# A helical minibinder against an S1 RNA-binding domain

Let's begin on the surface the binder covers: a set of strands and their connecting loops, where aromatic and aliphatic side chains lie among charged ones. It belongs to an S1 RNA-binding domain-containing transcription accessory protein from Lactobacillales. Every structure and binding outcome here is a computed prediction, and none comes from an experiment.

Here is the target: MNIGFETLKDIINALIQPGRDMRDSMSGPLLRKDVLSMEDLQAGMEIKGTVRNVLDFGAFVDIGVKQDGLVHISKLSPKFVKKPNDIVSVGEIVTVWIEQVDLQKGRISLTMIDPGESK

And here is our starting minibinder, 80 residues long: SLEEIVRRIMRLATDPNATEEEAREALARFKRYVDENGISYEEARMILSEIIHIYWFQIPDVLLAVMTELMEELRELENQ

Predicted structure:
Amino acid sequence: MNIGFETLKDIINALIQPGRDMRDSMSGPLLRKDVLSMEDLQAGMEIKGTVRNVLDFGAFVDIGVKQDGLVHISKLSPKFVKKPNDIVSVGEIVTVWIEQVDLQKGRISLTMIDPGESK
Amino acid sequence: SLEEIVRRIMRLATDPNATEEEAREALARFKRYVDENGISYEEARMILSEIIHIYWFQIPDVLLAVMTELMEELRELENQ
Repeated sequence: MNIGFETLKDIINALIQPGRDMRDSMSGPLLRKDVLSMEDLQAGMEIKGTVRNVLDFGAFVDIGVKQDGLVHISKLSPKFVKKPNDIVSVGEIVTVWIEQVDLQKGRISLTMIDPGESK
Repeated sequence: SLEEIVRRIMRLATDPNATEEEAREALARFKRYVDENGISYEEARMILSEIIHIYWFQIPDVLLAVMTELMEELRELENQ
């Protein structure tokens, strides 16, 4: 009962705290959009984002706004995914589409499954 | 029953005042049910993952943390 639990708590706390500190990373074109409010996001938008954390239920992706969005494990690939780390890694730049934004809760759901490739 | 246990977790998922004690009690009941009824740990993790998916916009931080902790525990047990 050691490092894993404390590390997980720290990761969750950092991801879900309002007003995440944006000063730690200034690379990549999407970081310039960190002055854009979450009100600019619309369902269906295609955005490049950086994977910040990978948990058993999905991946948290920084898309250039105050809050990271969640790509649930069911949305990482159209094929069955056993472990999110088989599909994505921390630091990887991925293409995502906005599924839903809740401005009051400060939460975003994302998909990595291209809605244009649905058959 | 599984339905009653999952319904309790779902009620906590929409309760902004849910406590760590309530979350741990509910998830302990879920784990016990899983063990007693031969539900695979992979299926149990899928159930919890789906609850997080459905309630992503409401789930309190404390419940999310406890659920994530159990999911990791179940994955480790599956790999033994």

On binder helix 3, Trp56 rests against target Phe60, Leu70, Arg107 and Ser109, while binder Phe57 covers the neighbouring strand surface. The target has its own Phe57, in a loop, which meets binder Ile52, Leu64, Thr68 and Met71. Salt bridges join binder Arg45 and Arg75 to target Asp56, and binder Asp61 to target Arg107.

Each trial is built on, and compared with, the best design so far, which we call the working design.

## Trial 1: p.Ile59Asp and p.Leu64Glu

With p.Ile59Asp and p.Leu64Glu together, predicted affinity is far lower. Binder Ile59, in the loop between helices 3 and 4, hydrogen-bonds through its backbone to target Arg107, and Leu64 on helix 4 touches target Phe57. The variant cannot be placed reliably on the target. Charge may be unwelcome at these hydrophobic positions, but we cannot separate the two mutations here.

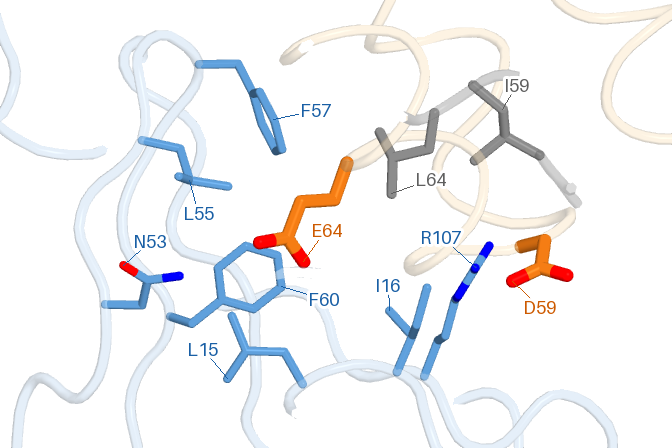
The p.Ile59Asp and p.Leu64Glu variant is laid onto the earlier pose, with old side chains gray, new ones orange, and target residues including Leu55, Phe57, Phe60 and Arg107 blue. Only one of the repeated predictions is pictured each time, with dashes for its possible hydrogen bonds; the discussion ignores those that don't recur across predictions.

## Trial 2: p.Ile59Glu

On its own, p.Ile59Glu gives a much lower predicted affinity. You might expect an acid to suit a loop that bonds to target Arg107, yet no dependable pose emerges. Perhaps the loop needs a hydrophobic side chain to hold its shape.

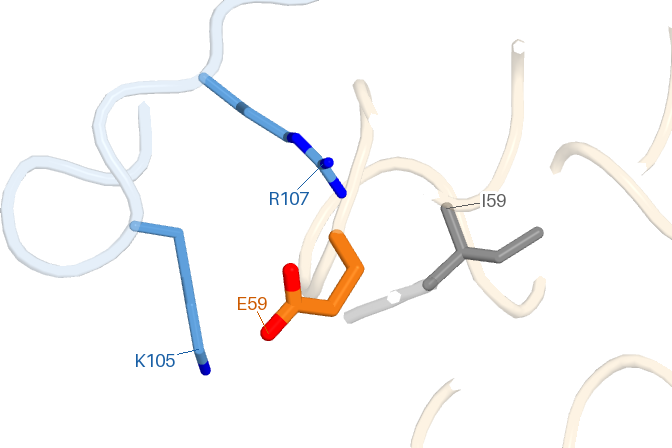
The p.Ile59Glu variant is overlaid on the earlier pose, beside target Lys105 and Arg107.

## Trial 3: p.Ile59Leu

Take p.Ile59Leu, and predicted affinity is higher. The loop's backbone keeps its hydrogen bond to target Arg107 and now also bonds to target Lys105. Elsewhere, binder Ser49 comes against target Phe57, and binder Arg75 nears the similarly charged target Lys83. Leucine branches farther from the backbone than isoleucine, which may let the loop settle more comfortably. We carry Leu59 forward.

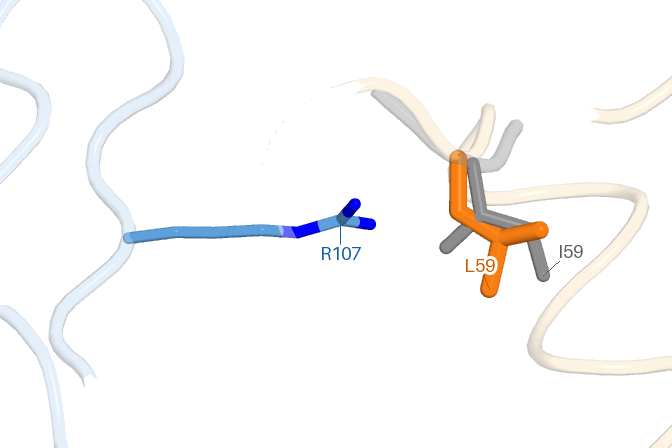
Here p.Ile59Leu appears with target Arg107.

## Trial 4: p.Leu64Phe

After p.Leu64Phe, predicted affinity is sharply lower. The leucine lies against target Phe57, whereas the variant has no trustworthy placement from which to read contacts. Both side chains are hydrophobic, so the likely difficulty is the size or shape of the ring.

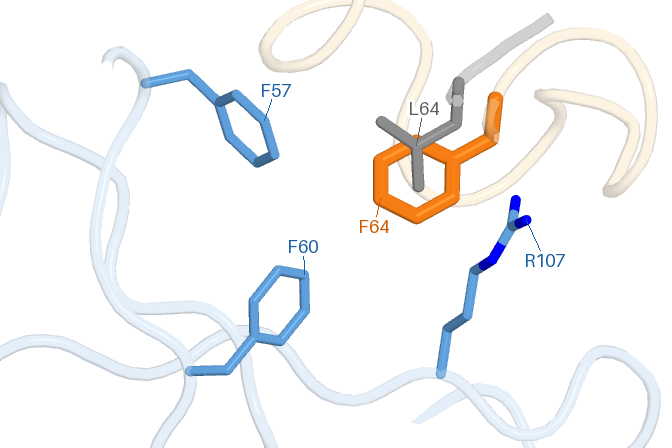
Target Phe57, Phe60 and Arg107 are drawn around p.Leu64Phe.

## Trial 5: p.Thr14Glu and p.Glu43Asp

The pair p.Thr14Glu and p.Glu43Asp lowers predicted affinity. These positions, on binder helices 1 and 3 respectively, make no consistent contact with the target before or after. The contacts leave this result unexplained.

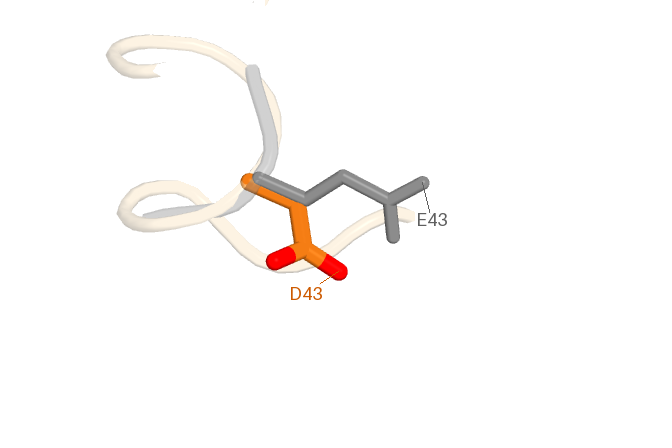
For p.Glu43Asp, the old binder is laid onto the new pose, with no target residue near enough to draw.

## Trial 6: p.His53Met

With p.His53Met, predicted affinity comes out lower. Histidine and methionine both lean on target His72 from helix 3, and binder Arg75 is no longer close to target Lys83. Neither observation clearly explains the loss, though a flexible methionine may be more costly to hold in place.

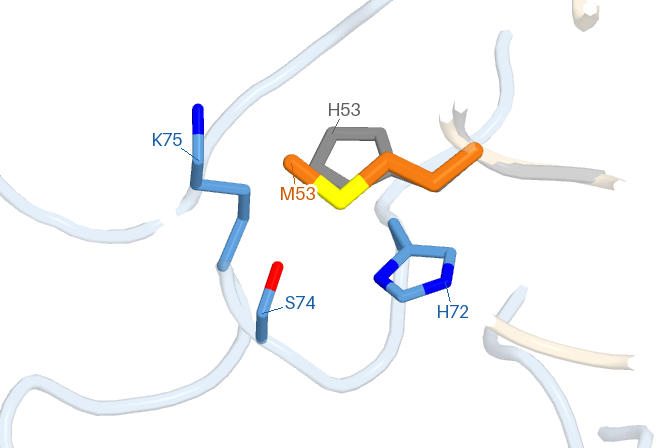
The old binder is laid onto the new pose at p.His53Met, with target His72, Ser74 and Lys75.

## Trial 7: p.Leu64Lys

The mutation p.Leu64Lys leaves predicted affinity far lower. A charged side chain replaces the leucine that meets target Phe57, and the binder's placement becomes uncertain. Taken with the phenylalanine and the paired glutamate, this suggests that position 64 suits a modestly sized nonpolar side chain.

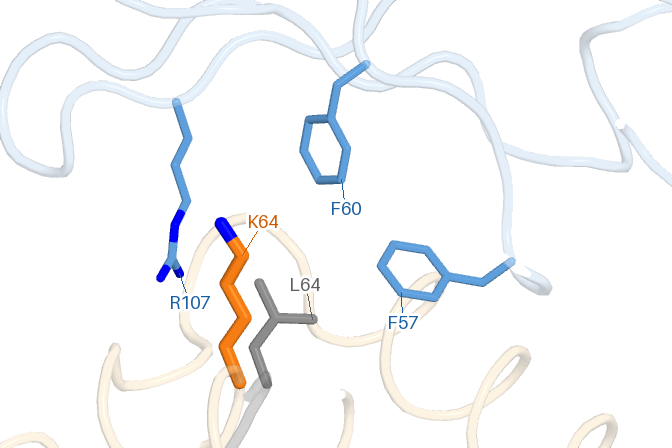
We see p.Leu64Lys with target Phe57, Phe60 and Arg107.

## Trial 8: p.Phe57Met

For p.Phe57Met in the binder, predicted affinity is about the same. Methionine retains the ring's contacts with target Gln100, Asp102 and Arg107, gives up Ile108 and Ser109, and picks up Val101. The binder shifts, parting its Ser49 from target Phe57 and losing the hydrogen bond from its Leu59 to target Lys105. Gains and losses may roughly cancel. The working design keeps phenylalanine.

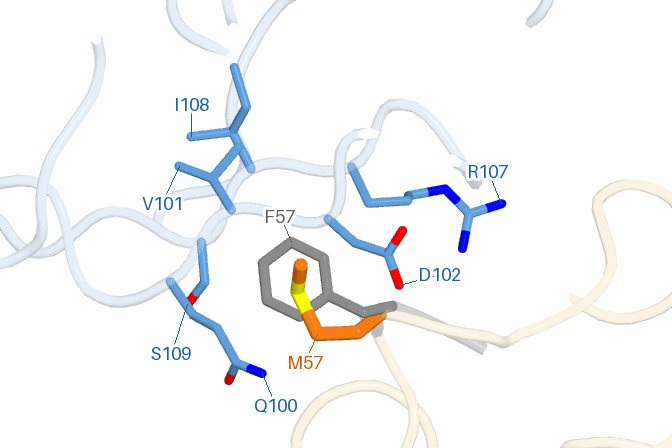
At p.Phe57Met, the old binder is overlaid on the new pose, with target Gln100 to Asp102 and Arg107 to Ser109.

## Trial 9: p.Phe57Thr

At the same position, p.Phe57Thr gives lower predicted affinity. Threonine still reaches target Gln100, Asp102 and Arg107, but loses Ile108 and Ser109 without gaining Val101. Binder Thr68 also leaves target Phe57. A short polar side chain probably covers too little of these strands.

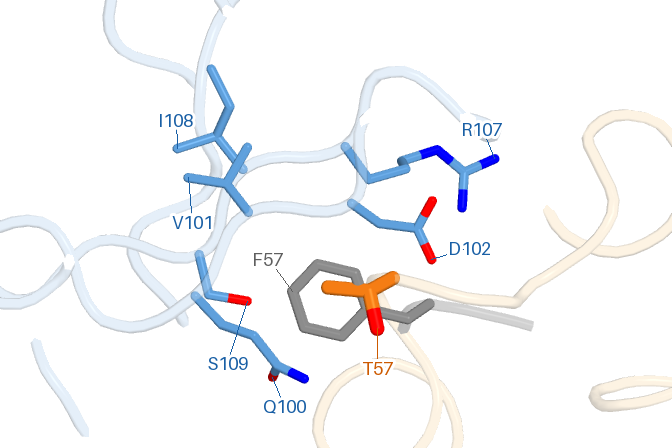
This view shows p.Phe57Thr with target Gln100 to Asp102 and Arg107 to Ser109.

## Trial 10: p.His53Leu and p.Met71Phe

Combine p.His53Leu with p.Met71Phe, and we get higher predicted affinity. The partners stay the same: binder position 53 meets target His72, and position 71, on helix 4, meets target Asp56 and Phe57. The salt bridge from binder Arg45 to target Asp56 disappears. Leucine may fit the histidine more snugly, and phenylalanine offers ring-to-ring packing, but this trial cannot divide the credit. Both enter the working design.

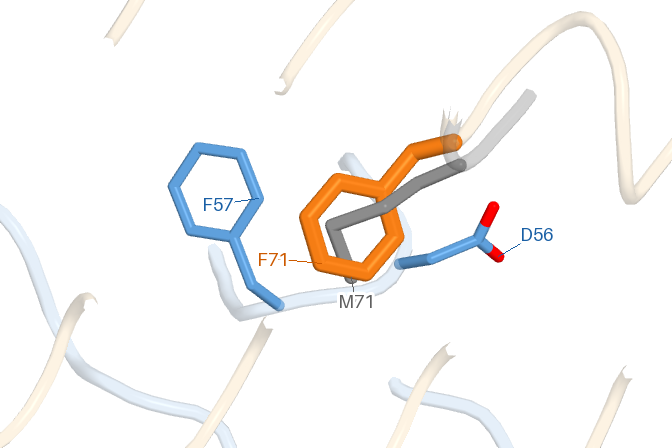
Here p.Met71Phe is shown with target Asp56 and Phe57.

## Trial 11: p.Glu72Lys

With p.Glu72Lys, predicted affinity is far higher. Neither side chain at this helix 4 position touches the target persistently, so direct contacts do not account for the gain. The helix is rich in glutamate, and reversing a charge might ease repulsion within it or with target Asp56, though that is conjecture. Lys72 joins the working design.

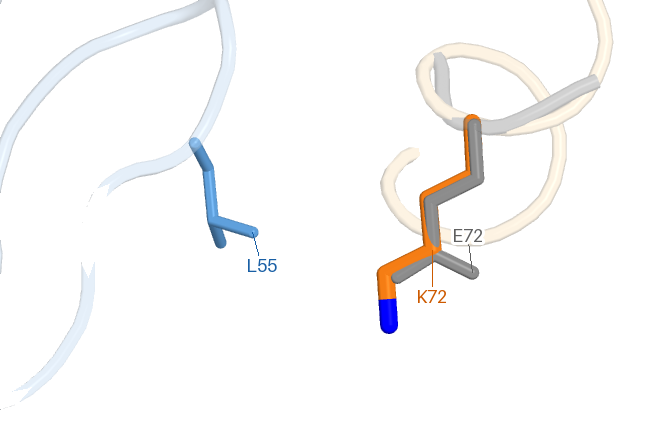
Target Leu55 is drawn alongside p.Glu72Lys.

## Trial 12: p.Phe71Ile

Introducing p.Phe71Ile makes predicted affinity much lower. Phenylalanine sits against target Asp56 and Phe57, while isoleucine yields no convincing bound arrangement. It is hydrophobic too, but may lack the reach and flat face to cover this loop.

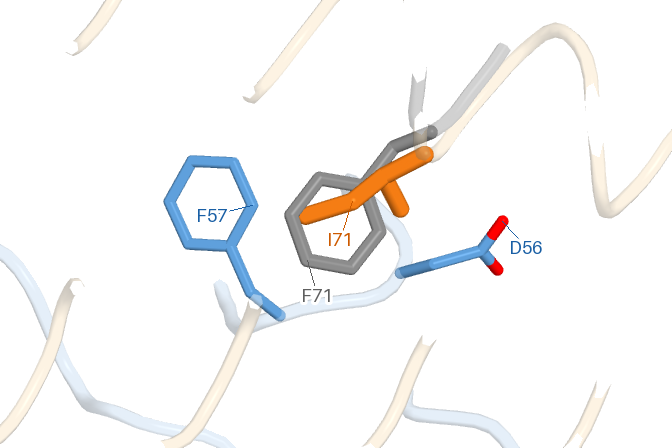
The p.Phe71Ile variant is placed on the earlier pose, with target Asp56 and Phe57.

## Trial 13: p.Leu53His

When p.Leu53His restores the starting residue, predicted affinity is far lower. Histidine touches target His72 just as leucine does, but the binder sits differently on the target. This isolates position 53: Leu53 matters in the working design, possibly because its packing steadies the orientation of helix 3.

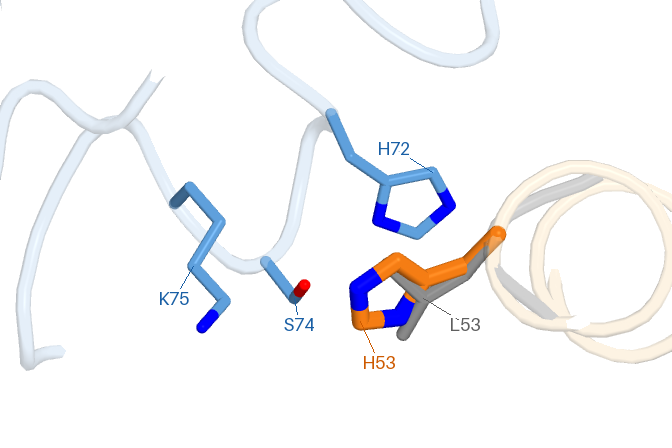
The old binder is superimposed on the new pose at p.Leu53His, with target His72, Ser74 and Lys75.

## Trial 14: p.Glu42Asp and p.Leu53Tyr

Together, p.Glu42Asp and p.Leu53Tyr leave predicted affinity essentially unchanged. On binder helix 3, Glu42 only grazes target Lys82, whereas Asp42 forms a salt bridge with it. Tyr53 keeps the contact with target His72 and extends to target Lys75. Notice that added contacts need not help, perhaps because polar groups must shed water to make them. The working design stays as it is.

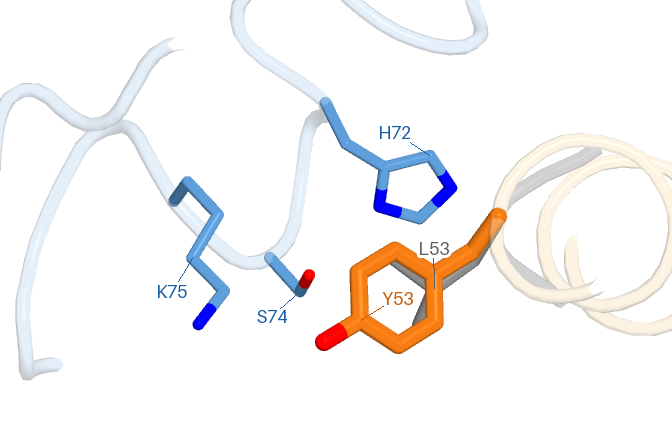
We see p.Leu53Tyr beside target His72, Ser74 and Lys75.

## Trial 15: p.Phe71Met

The reversion p.Phe71Met brings a much lower predicted affinity. Both residues contact target Asp56 and Phe57, so the difference presumably lies in how well a rigid ring fits compared with a flexible chain. We now have separate evidence that each mutation from trial 10 matters in the working design.

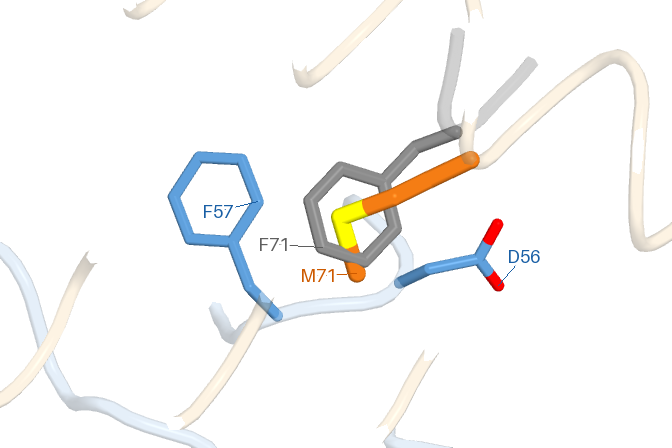
This close-up shows p.Phe71Met with target Asp56 and Phe57.

## Trial 16: p.Ile54Arg

For p.Ile54Arg, predicted affinity is drastically lower. Ile54, on binder helix 3, has no lasting contact with the target, and the arginine variant finds no reliable pose. One possibility is that isoleucine supports the binder's own fold, which a long charged side chain disturbs.

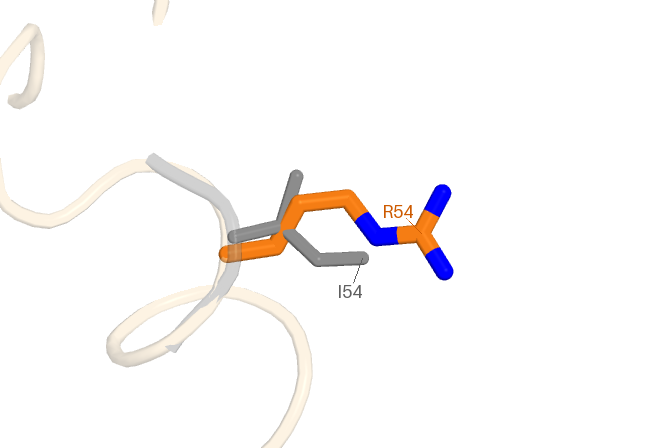
The p.Ile54Arg variant is laid onto the earlier pose, with no target residue within drawing distance.

## Trial 17: p.Leu53Tyr and p.Phe71Gln

Pairing p.Leu53Tyr with p.Phe71Gln gives far lower predicted affinity. Tyrosine again adds target Lys75 to the His72 contact. Glutamine keeps target Asp56 but loses target Phe57, and binder Arg45 no longer touches that aspartate. The missing ring at position 71 is the likelier cause, given trials 12, 14 and 15, although neither mutation is tested alone.

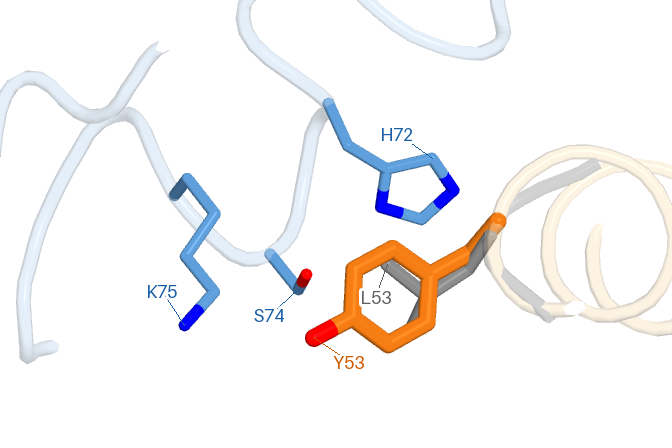
Target His72, Ser74 and Lys75 accompany p.Leu53Tyr.

## What the predictions favor on this surface

The best design overall is the one from trial 11, carrying p.His53Leu, p.Ile59Leu, p.Met71Phe and p.Glu72Lys. Its predicted affinity is far higher than that of the starting design, and its interface is modelled with confidence.

Here is its sequence: SLEEIVRRIMRLATDPNATEEEAREALARFKRYVDENGISYEEARMILSEIILIYWFQLPDVLLAVMTELFKELRELENQ

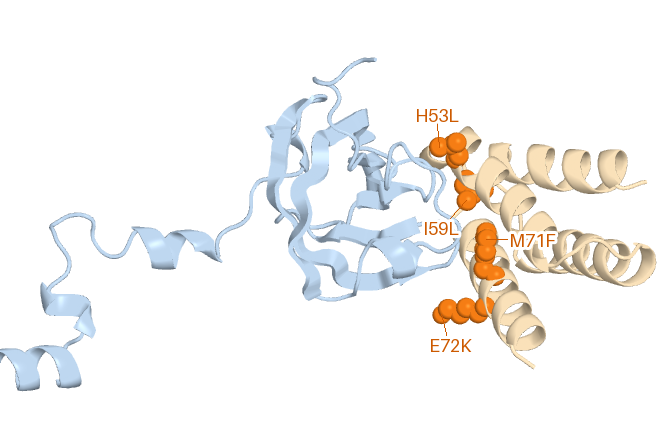
The whole final complex shows the target in pale blue and the binder in pale orange, with side chains that differ from the start as orange spheres.

So what does this target want? Over its strands, the predictions favor large hydrophobic side chains. Binder Trp56, never varied here, packs across them and hydrogen-bonds to target Arg107 and Ile108. At binder position 57, phenylalanine and methionine both serve, while threonine falls short.

At the target's loops, the predictions favor binder Phe71 against target Asp56 and Phe57, and binder Leu53 against target His72, with tyrosine comparable there when paired with Asp42. In the binder's own loop they favor Leu59, whose backbone bonds to target Lys105 and Arg107. Binder Asp61 and Arg75 retain their salt bridges to target Arg107 and Asp56, and lysine is strongly preferred to glutamate at binder position 72.

The predictions argue against acids at binder position 59, methionine or histidine at 53, and giving up the ring at 71. They also favor keeping Ile54 and Leu64, although neither is among the final design's steady contacts. Hydrophobicity alone is a poor guide on this surface, where side chains with the same partners can differ greatly in predicted affinity.